Side-chain changes in a nanobody against SecA

The target is annotated as the protein export ATPase SecA, and the sequence here may cover only part of the protein. The binder is a 122-residue nanobody.

Target sequence: MSQSPINIRQATPQDAQAIADFNSLMAMETEGKTLQPDTIFSGVTNMIANPAYGYYLVAEQDGQVVGSLMVTSEWSDWRDGLFWWIQSVYIRKEWRRQGIYRKLYDMVKTLAAENGNICGYRLYVEKDNLKAQQTYQSLGMTETDYFIYEAMTES

Starting design: EVQLVESGGRLVRTGGSLRLSCAASGRTSSILMMGWFRQAPGKEREVVAAIIIKGGRPWHADFVKGRFTISRDNAKNTVYLQMNSLKPEDTAVYYCAAFAYNDEKRKYEPYWGQGTQVTVSS

Predicted complex (target, then binder):
């Protein structure tokens, strides 16, 4: 009887610690990395306060945030539109296998339709994470022809 | 370990203006974000505005955009909420919050002031 619906909404600053916790859990689960608490909290709050960077969506049930993702933008001059990058995806373990990621992704598509200038969606996935890759394929995404290269700046 | 002192709440007429202030003391170096929340009778506490200490970027809830402005005095660890074009529905207890690192829990937590009453008369 306490099966409240999952609500998807954009994040507010009140969600900042929950999102920071999710990113820290994700980093440990997928890469064995420990994030610095002040850096991740600051990064999340800056993202929430800066719509030019993108936005977070949260999934909540009974006032509890149970999952989140981040969306950032890339301009495509070839397509005269924006790619939305889906990043920092996390669902609490107890809520997995309940279609919450699909609900989050459906909201991204809804917001993209309202925007009218979104030409596609992109994400990174670790090369060895075959389970996540299968999930993305089941949602209609395909591997691109490109590798991602990076160089870090010195401070 | 973080202490917050709010001030400035009072009775004002519809359309009036009011400035709230909140001074932080104690372990203020551990604060990364401060904000204002409000709670009207019979309603849940809701976030009104927030400001990131490093960088100073403000955030405002949609229901106050264009009317309320959060700002910060870096030298005094004080945040302000300038409230213009006040409406009766803005009547609430306004709470200051600081999100600061808790060493024992190793995570950021909100620390709350005791609240200041704002009443907007029609």
């Amino acid at each position: 009887m306490s099966q409240s619906p999952i609500n998807i909404r954009q994040a507010t600053p009140q969600d900042a610690q929950a999102i920071a916790d999710f990113n820290s859990l994700m980093a440990m689960e997928t890469e064995g990395k420990t994030l610095q608490p002040d850096t991740i909290f600051s990064g999340v709050t800056n993202m929430i306060a800066n719509p030019a960077y993108g936005y977070y969506l949260v999934a909540e049930q009974d006032g509890q945030v149970v999952g989140s993702l981040m969306v950032t933008s890339e301009w495509s001059d070839w397509r005269d539109g924006l790619f939305w990058w889906i990043q920092s995806v996390y669902i609490r373990k107890e809520w997995r296998r309940q279609g919450i990621y699909r609900k989050l992704y459906d909201m991204v598509k809804t917001l993209a339709a309202e925007n009218g200038n979104i030409c596609g969606y992109r994400l990174y996935v670790e090369k060895d994470n075959l389970k996540a890759q299968q999930t993305y394929q089941s949602l209609g995404m395909t591997e691109t022809d490109y590798f991602i290269y990076e160089a870090m700046t010195e401070s | 370990e973080v202490q917050l002192v709010e001030s400035g709440g009072r009775l004002v007429r519809t359309g009036g203006s009011l400035r709230l202030s909140c001074a932080a003391s104690g372990r203020t170096s551990s604060i990364l974000m401060m904000g204002w929340f409000r709670q009207a009778p019979g309603k849940e506490r809701e976030v009104v505005a927030a400001i990131i200490i490093k960088g100073g970027r403000p955030w405002h809830a949609d229901f106050v955009k264009g009317r309320f402005t959060i700002s910060r005095d870096n030298a005094k660890n004080t945040v302000y909420l300038q409230m213009n074009s006040l409406k009766p529905e803005d009547t609430a207890v306004y709470y200051c919050a600081a999100f600061a690192y808790n060493d024992e829990k190793r995570k950021y937590e909100p620390y709350w002031g005791q609240g200041t009453q704002v009443t907007v008369s029609s």

Numbering runs sequentially along each chain, without an antibody scheme. All structures and effects on binding are a model's predictions, presumably reasonable but never measured.

The starting design sits on a mostly helical surface. Its CDR3 residues F99, Y101 and Y108 cover target P37, D38 and F41, while its K107 reaches target Q17 and D21. In CDR2, I52, R57 and W59 line the target's stretch from T45 to N50, with W59 also touching target T12 and P13. CDR1 residues L32 and M33 and framework F37 add further contacts. This design is the first baseline, and each variant is built on and compared with the baseline of the moment.

1. The changes are R to G at position 57 and Y to L at position 108. R57 touches target A49 and hydrogen-bonds to N50; Y108 rests against target D38 and F41 and makes a backbone hydrogen bond to Q17. Assuming the binder acquires both, the complex is predicted to be far less stable. No reliable pose emerges to show which loss matters more, and the baseline stays.

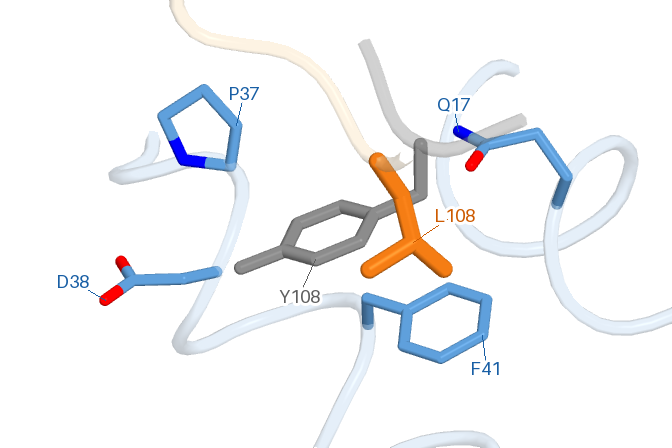
Y to L at position 108 beside target Q17, P37, D38 and F41, with the old side chain gray, the new one orange and target residues blue. These views use one predicted model apiece and draw its polar contacts as dashes; the text goes by what most predictions agree on, which may be fewer bonds.

2. The changes are F to Y at position 99, which touches target F41, and K to R at position 107, which touches target Q17 and forms a salt bridge with D21. This variant looks like a better binder in the model and becomes the baseline. Both new residues keep those contacts, while binder L32 loses target S42. Each change preserves its chemistry, aromatic or cationic, but the contacts do not explain the gain or say which supplies it.

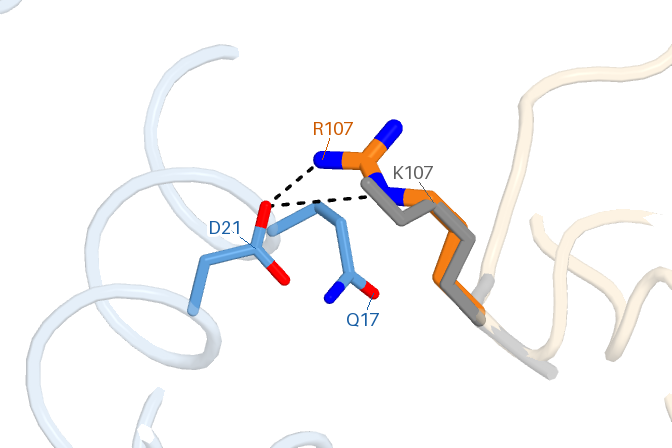
K to R at position 107, with target Q17 and D21.

3. The changes are R to K at position 57, which hydrogen-bonds to target N50, and Y to G at position 108, which lies against target D38 and F41. Together they make predicted binding far weaker, and neither is kept. The model cannot place this binder with confidence. Removing a whole aromatic ring is a plausible cause, though the lysine may contribute.

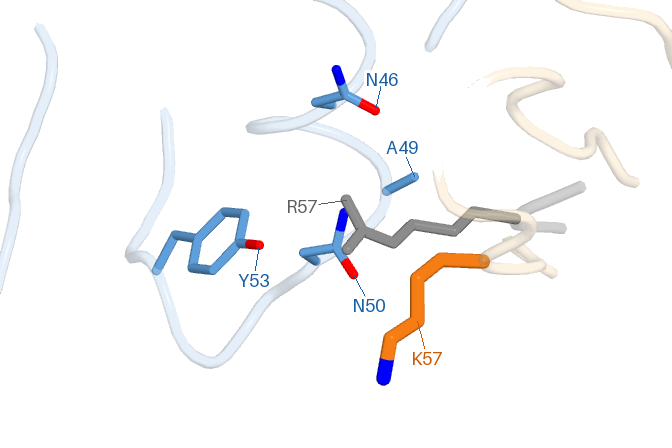
R to K at position 57, with target N46, A49, N50 and Y53.

4. The changes are R to K at position 107, the partner of target D21, and Y to L at position 108, over target D38 and F41. The thing to know about this pair is that it greatly weakens the modelled interaction. The pose is uncertain, and the baseline holds. Lysine made the salt bridge in the starting design, so suspicion falls mainly on losing the tyrosine.

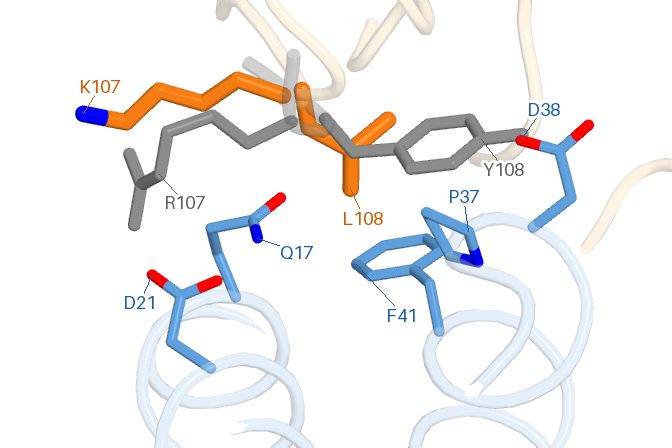
R to K at position 107 and Y to L at position 108, with target Q17, D21, D38 and F41.

5. The change is W to Y at position 59, where tryptophan spans target T12, P13, I48 and A49. With it, the complex is expected to be much less stable, so tryptophan stays. Tyrosine keeps the other contacts but misses target T12, the pose shifts, and binder R57 loses its hydrogen bond to target N50. The smaller ring probably cannot fill this largely nonpolar patch as the indole does.

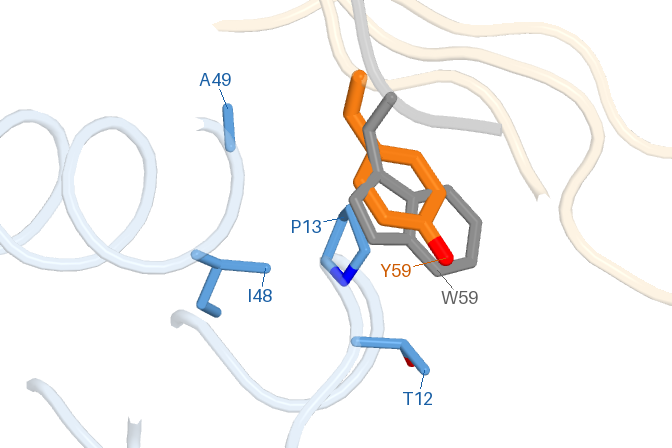
W to Y at position 59, with target T12, P13, I48 and A49.

6. The changes are L to G at position 32, which touches target D38 and F41, and K to T at position 105, which has no consistent contact. The variant looks like a better binder in the prediction, and both changes enter the baseline. G32 only grazes target F41, and T105 has no lasting partner either. Glycine may relieve crowding or let CDR1 relax, but its effect cannot be separated from the threonine's.

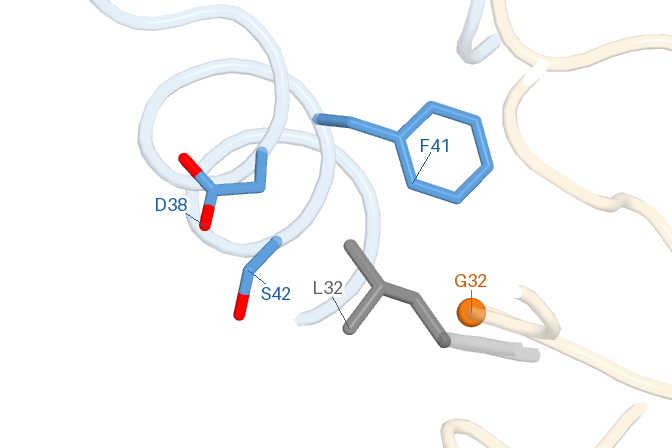
L to G at position 32, with target D38, F41 and S42.

7. The changes are R to K at position 107 and Y to R at position 108, neighbors that together contact target Q17, D21, D38 and F41. They make computed binding far weaker and are dropped. No dependable pose results. Although arginine could in principle pair with target D38, it probably replaces an aromatic ring poorly against target F41.

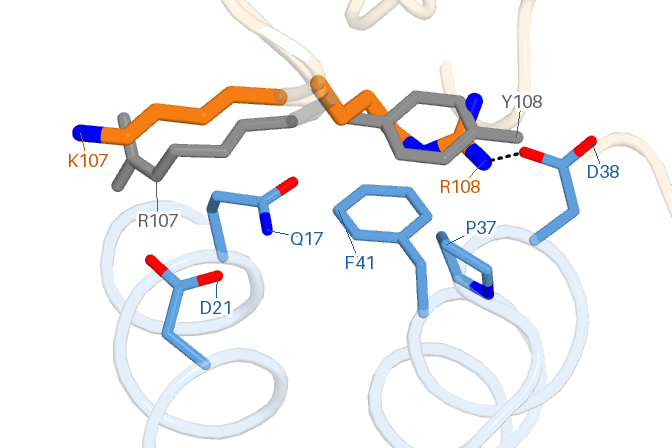
R to K at position 107 and Y to R at position 108, with target Q17, D21, D38 and F41.

8. The changes are I to S at position 52, which rests on target T45, and Y to L at position 108, which meets target Q17, D38 and F41. This pair sharply weakens the predicted interaction, leaving the baseline as it is. S52 hydrogen-bonds to target N46, and L108 keeps target Q17 and F41 but loses D38. Binder K54 gains a salt bridge with target D38, while binder R57 leaves target A49. The new polar contacts apparently do not repay the lost packing.

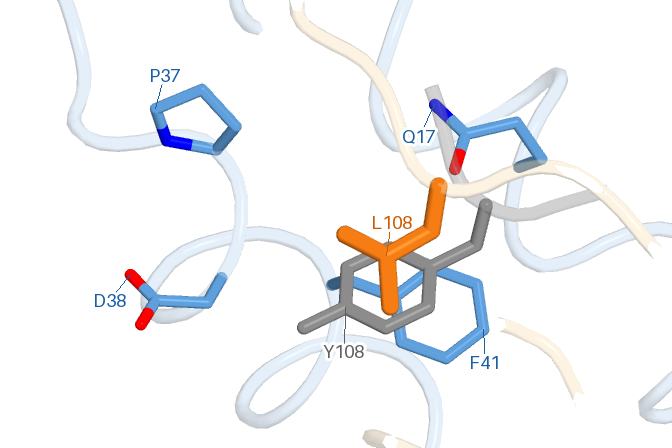
Y to L at position 108, with target Q17, P37, D38 and F41.

9. The changes are W to I at position 59, which covers target T12, P13, I48 and A49, and Y to Q at position 99, which touches target F41. If the binder takes both, the modelled complex is far less stable, so neither is retained. The binder has no convincing placement, perhaps because two separate patches lose an aromatic partner at once.

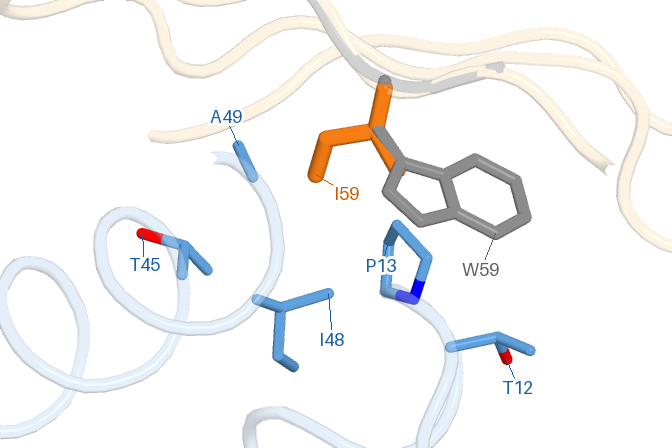
W to I at position 59, laid onto the baseline's pose, with target T12, P13, T45, I48 and A49.

10. The change is W to Q at position 59 alone, on the same patch around target P13 and I48. The variant looks like a far worse binder in the model and is set aside. Its pose is unresolved. Glutamine can donate a hydrogen bond as tryptophan can, but it lacks the broad nonpolar face this site seems to need.

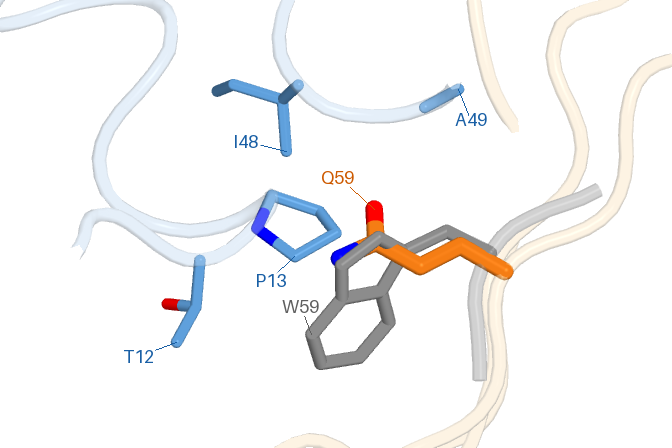
W to Q at position 59, with target T12, P13, I48 and A49.

11. The changes are M to V at position 33, which now reaches target P13, F41 and T45, and Y to H at position 99, also against target F41. They make predicted binding much weaker, and the baseline stands. Without a trustworthy pose the reason is a guess: shorter valine and smaller, more polar histidine may leave target F41 poorly covered.

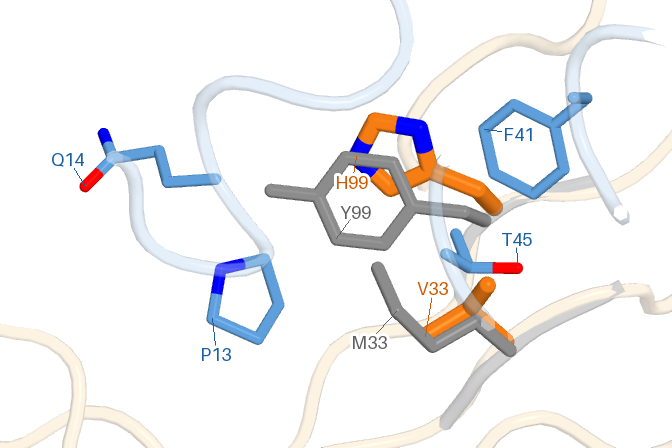
M to V at position 33 and Y to H at position 99, laid onto the baseline's pose, with target P13, Q14, F41 and T45.

12. The change is G to N at position 55, a CDR2 residue with no regular target contact. The thing to know about it is that it strengthens the predicted interaction, so it joins the baseline. N55 hydrogen-bonds to target N46, and binder I52 now packs against that residue too. The amide likely helps by adding a polar contact without giving up an existing side chain.

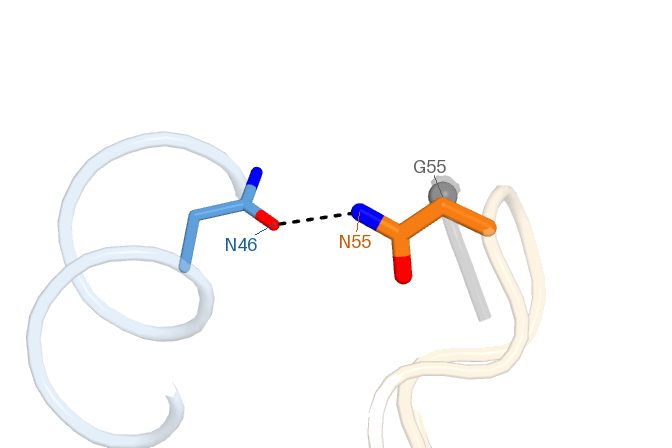
G to N at position 55, with target N46.

13. The changes are A to G at position 50, which sits against target P13, and R to V at position 106, which only brushes target P37. With both in place, the complex is expected to be far less stable, and neither carries forward. V106 packs against target P37, but G50 loses its contact and binder W59 loses target A49. The alanine's methyl group may support the packing around the tryptophan, though the valine could share the blame.

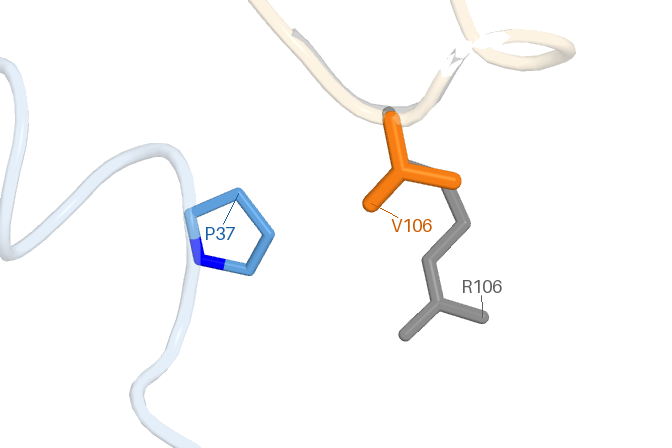
R to V at position 106, with target P37.

14. The change is S to R at position 30, a CDR1 residue without a stable target contact. In the model, this variant looks like neither a better nor a worse binder than the baseline, so serine stays. R30 forms a salt bridge with target D38. The cost of desolvating the charges and ordering a long side chain may cancel the attraction.

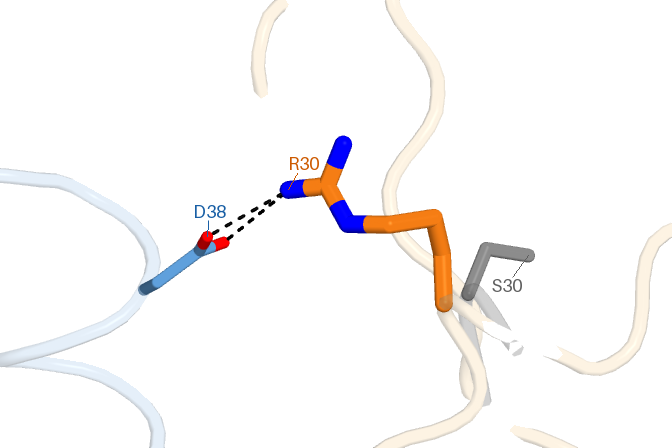
S to R at position 30, with target D38.

15. The changes are G to I at position 32, which skims target F41, and R to N at position 57, which lies along target A49 and N50. They make computed binding far weaker and are not kept. I32 packs against target F41 and S42, and binder I52 gains target A49, but N57 hardly reaches the arginine's partners. Shorter reach at 57, renewed bulk at 32, or both may be responsible.

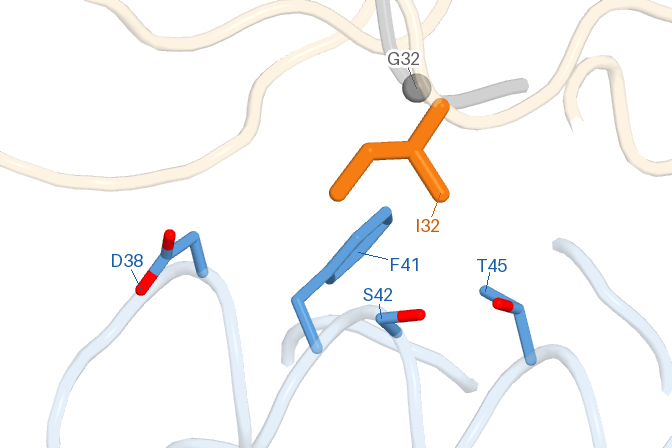
G to I at position 32, with target D38, F41, S42 and T45.

The best design is variant 12, predicted to bind far better than the start. It carries L to G at position 32, G to N at 55, F to Y at 99, K to T at 105 and K to R at 107.

Final design: EVQLVESGGRLVRTGGSLRLSCAASGRTSSIGMMGWFRQAPGKEREVVAAIIIKNGRPWHADFVKGRFTISRDNAKNTVYLQMNSLKPEDTAVYYCAAYAYNDETRRYEPYWGQGTQVTVSS

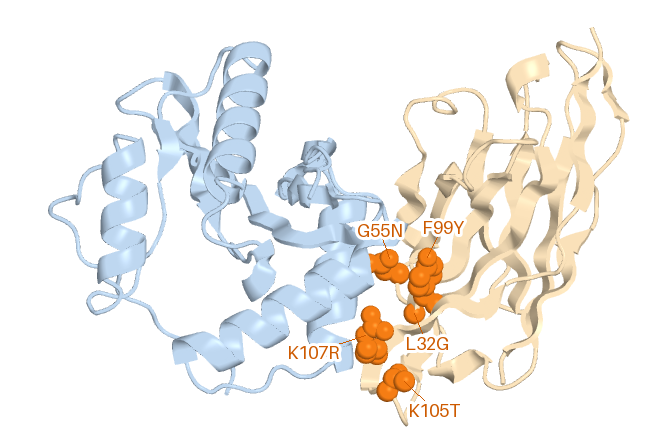
The final complex, with the target pale blue, the binder pale orange and side chains that differ from the start as orange spheres.

The predictions favor a binder that covers two target patches with aromatic side chains. Binder W59 spans target T12, P13, I48 and A49, and replacing it alone with tyrosine or glutamine is very costly. Binder Y108, Y99 and M33 gather around target F41. Every variant lacking Y108 fares far worse, although each carries a second change.

Around these patches, the predictions favor an amide at binder position 55 for target N46, a positive charge at 107 for target D21, and a long arginine at 57 for target A49 and N50. They also favor keeping the binder's nonpolar A50 and I52, and pairing G32 with T105. Of these preferences, only the one at 55 rests on a single change. Avoid shrinking the binder's aromatic residues or trading their packing for polar contacts, and do not count on an extra salt bridge to target D38 to improve predicted binding.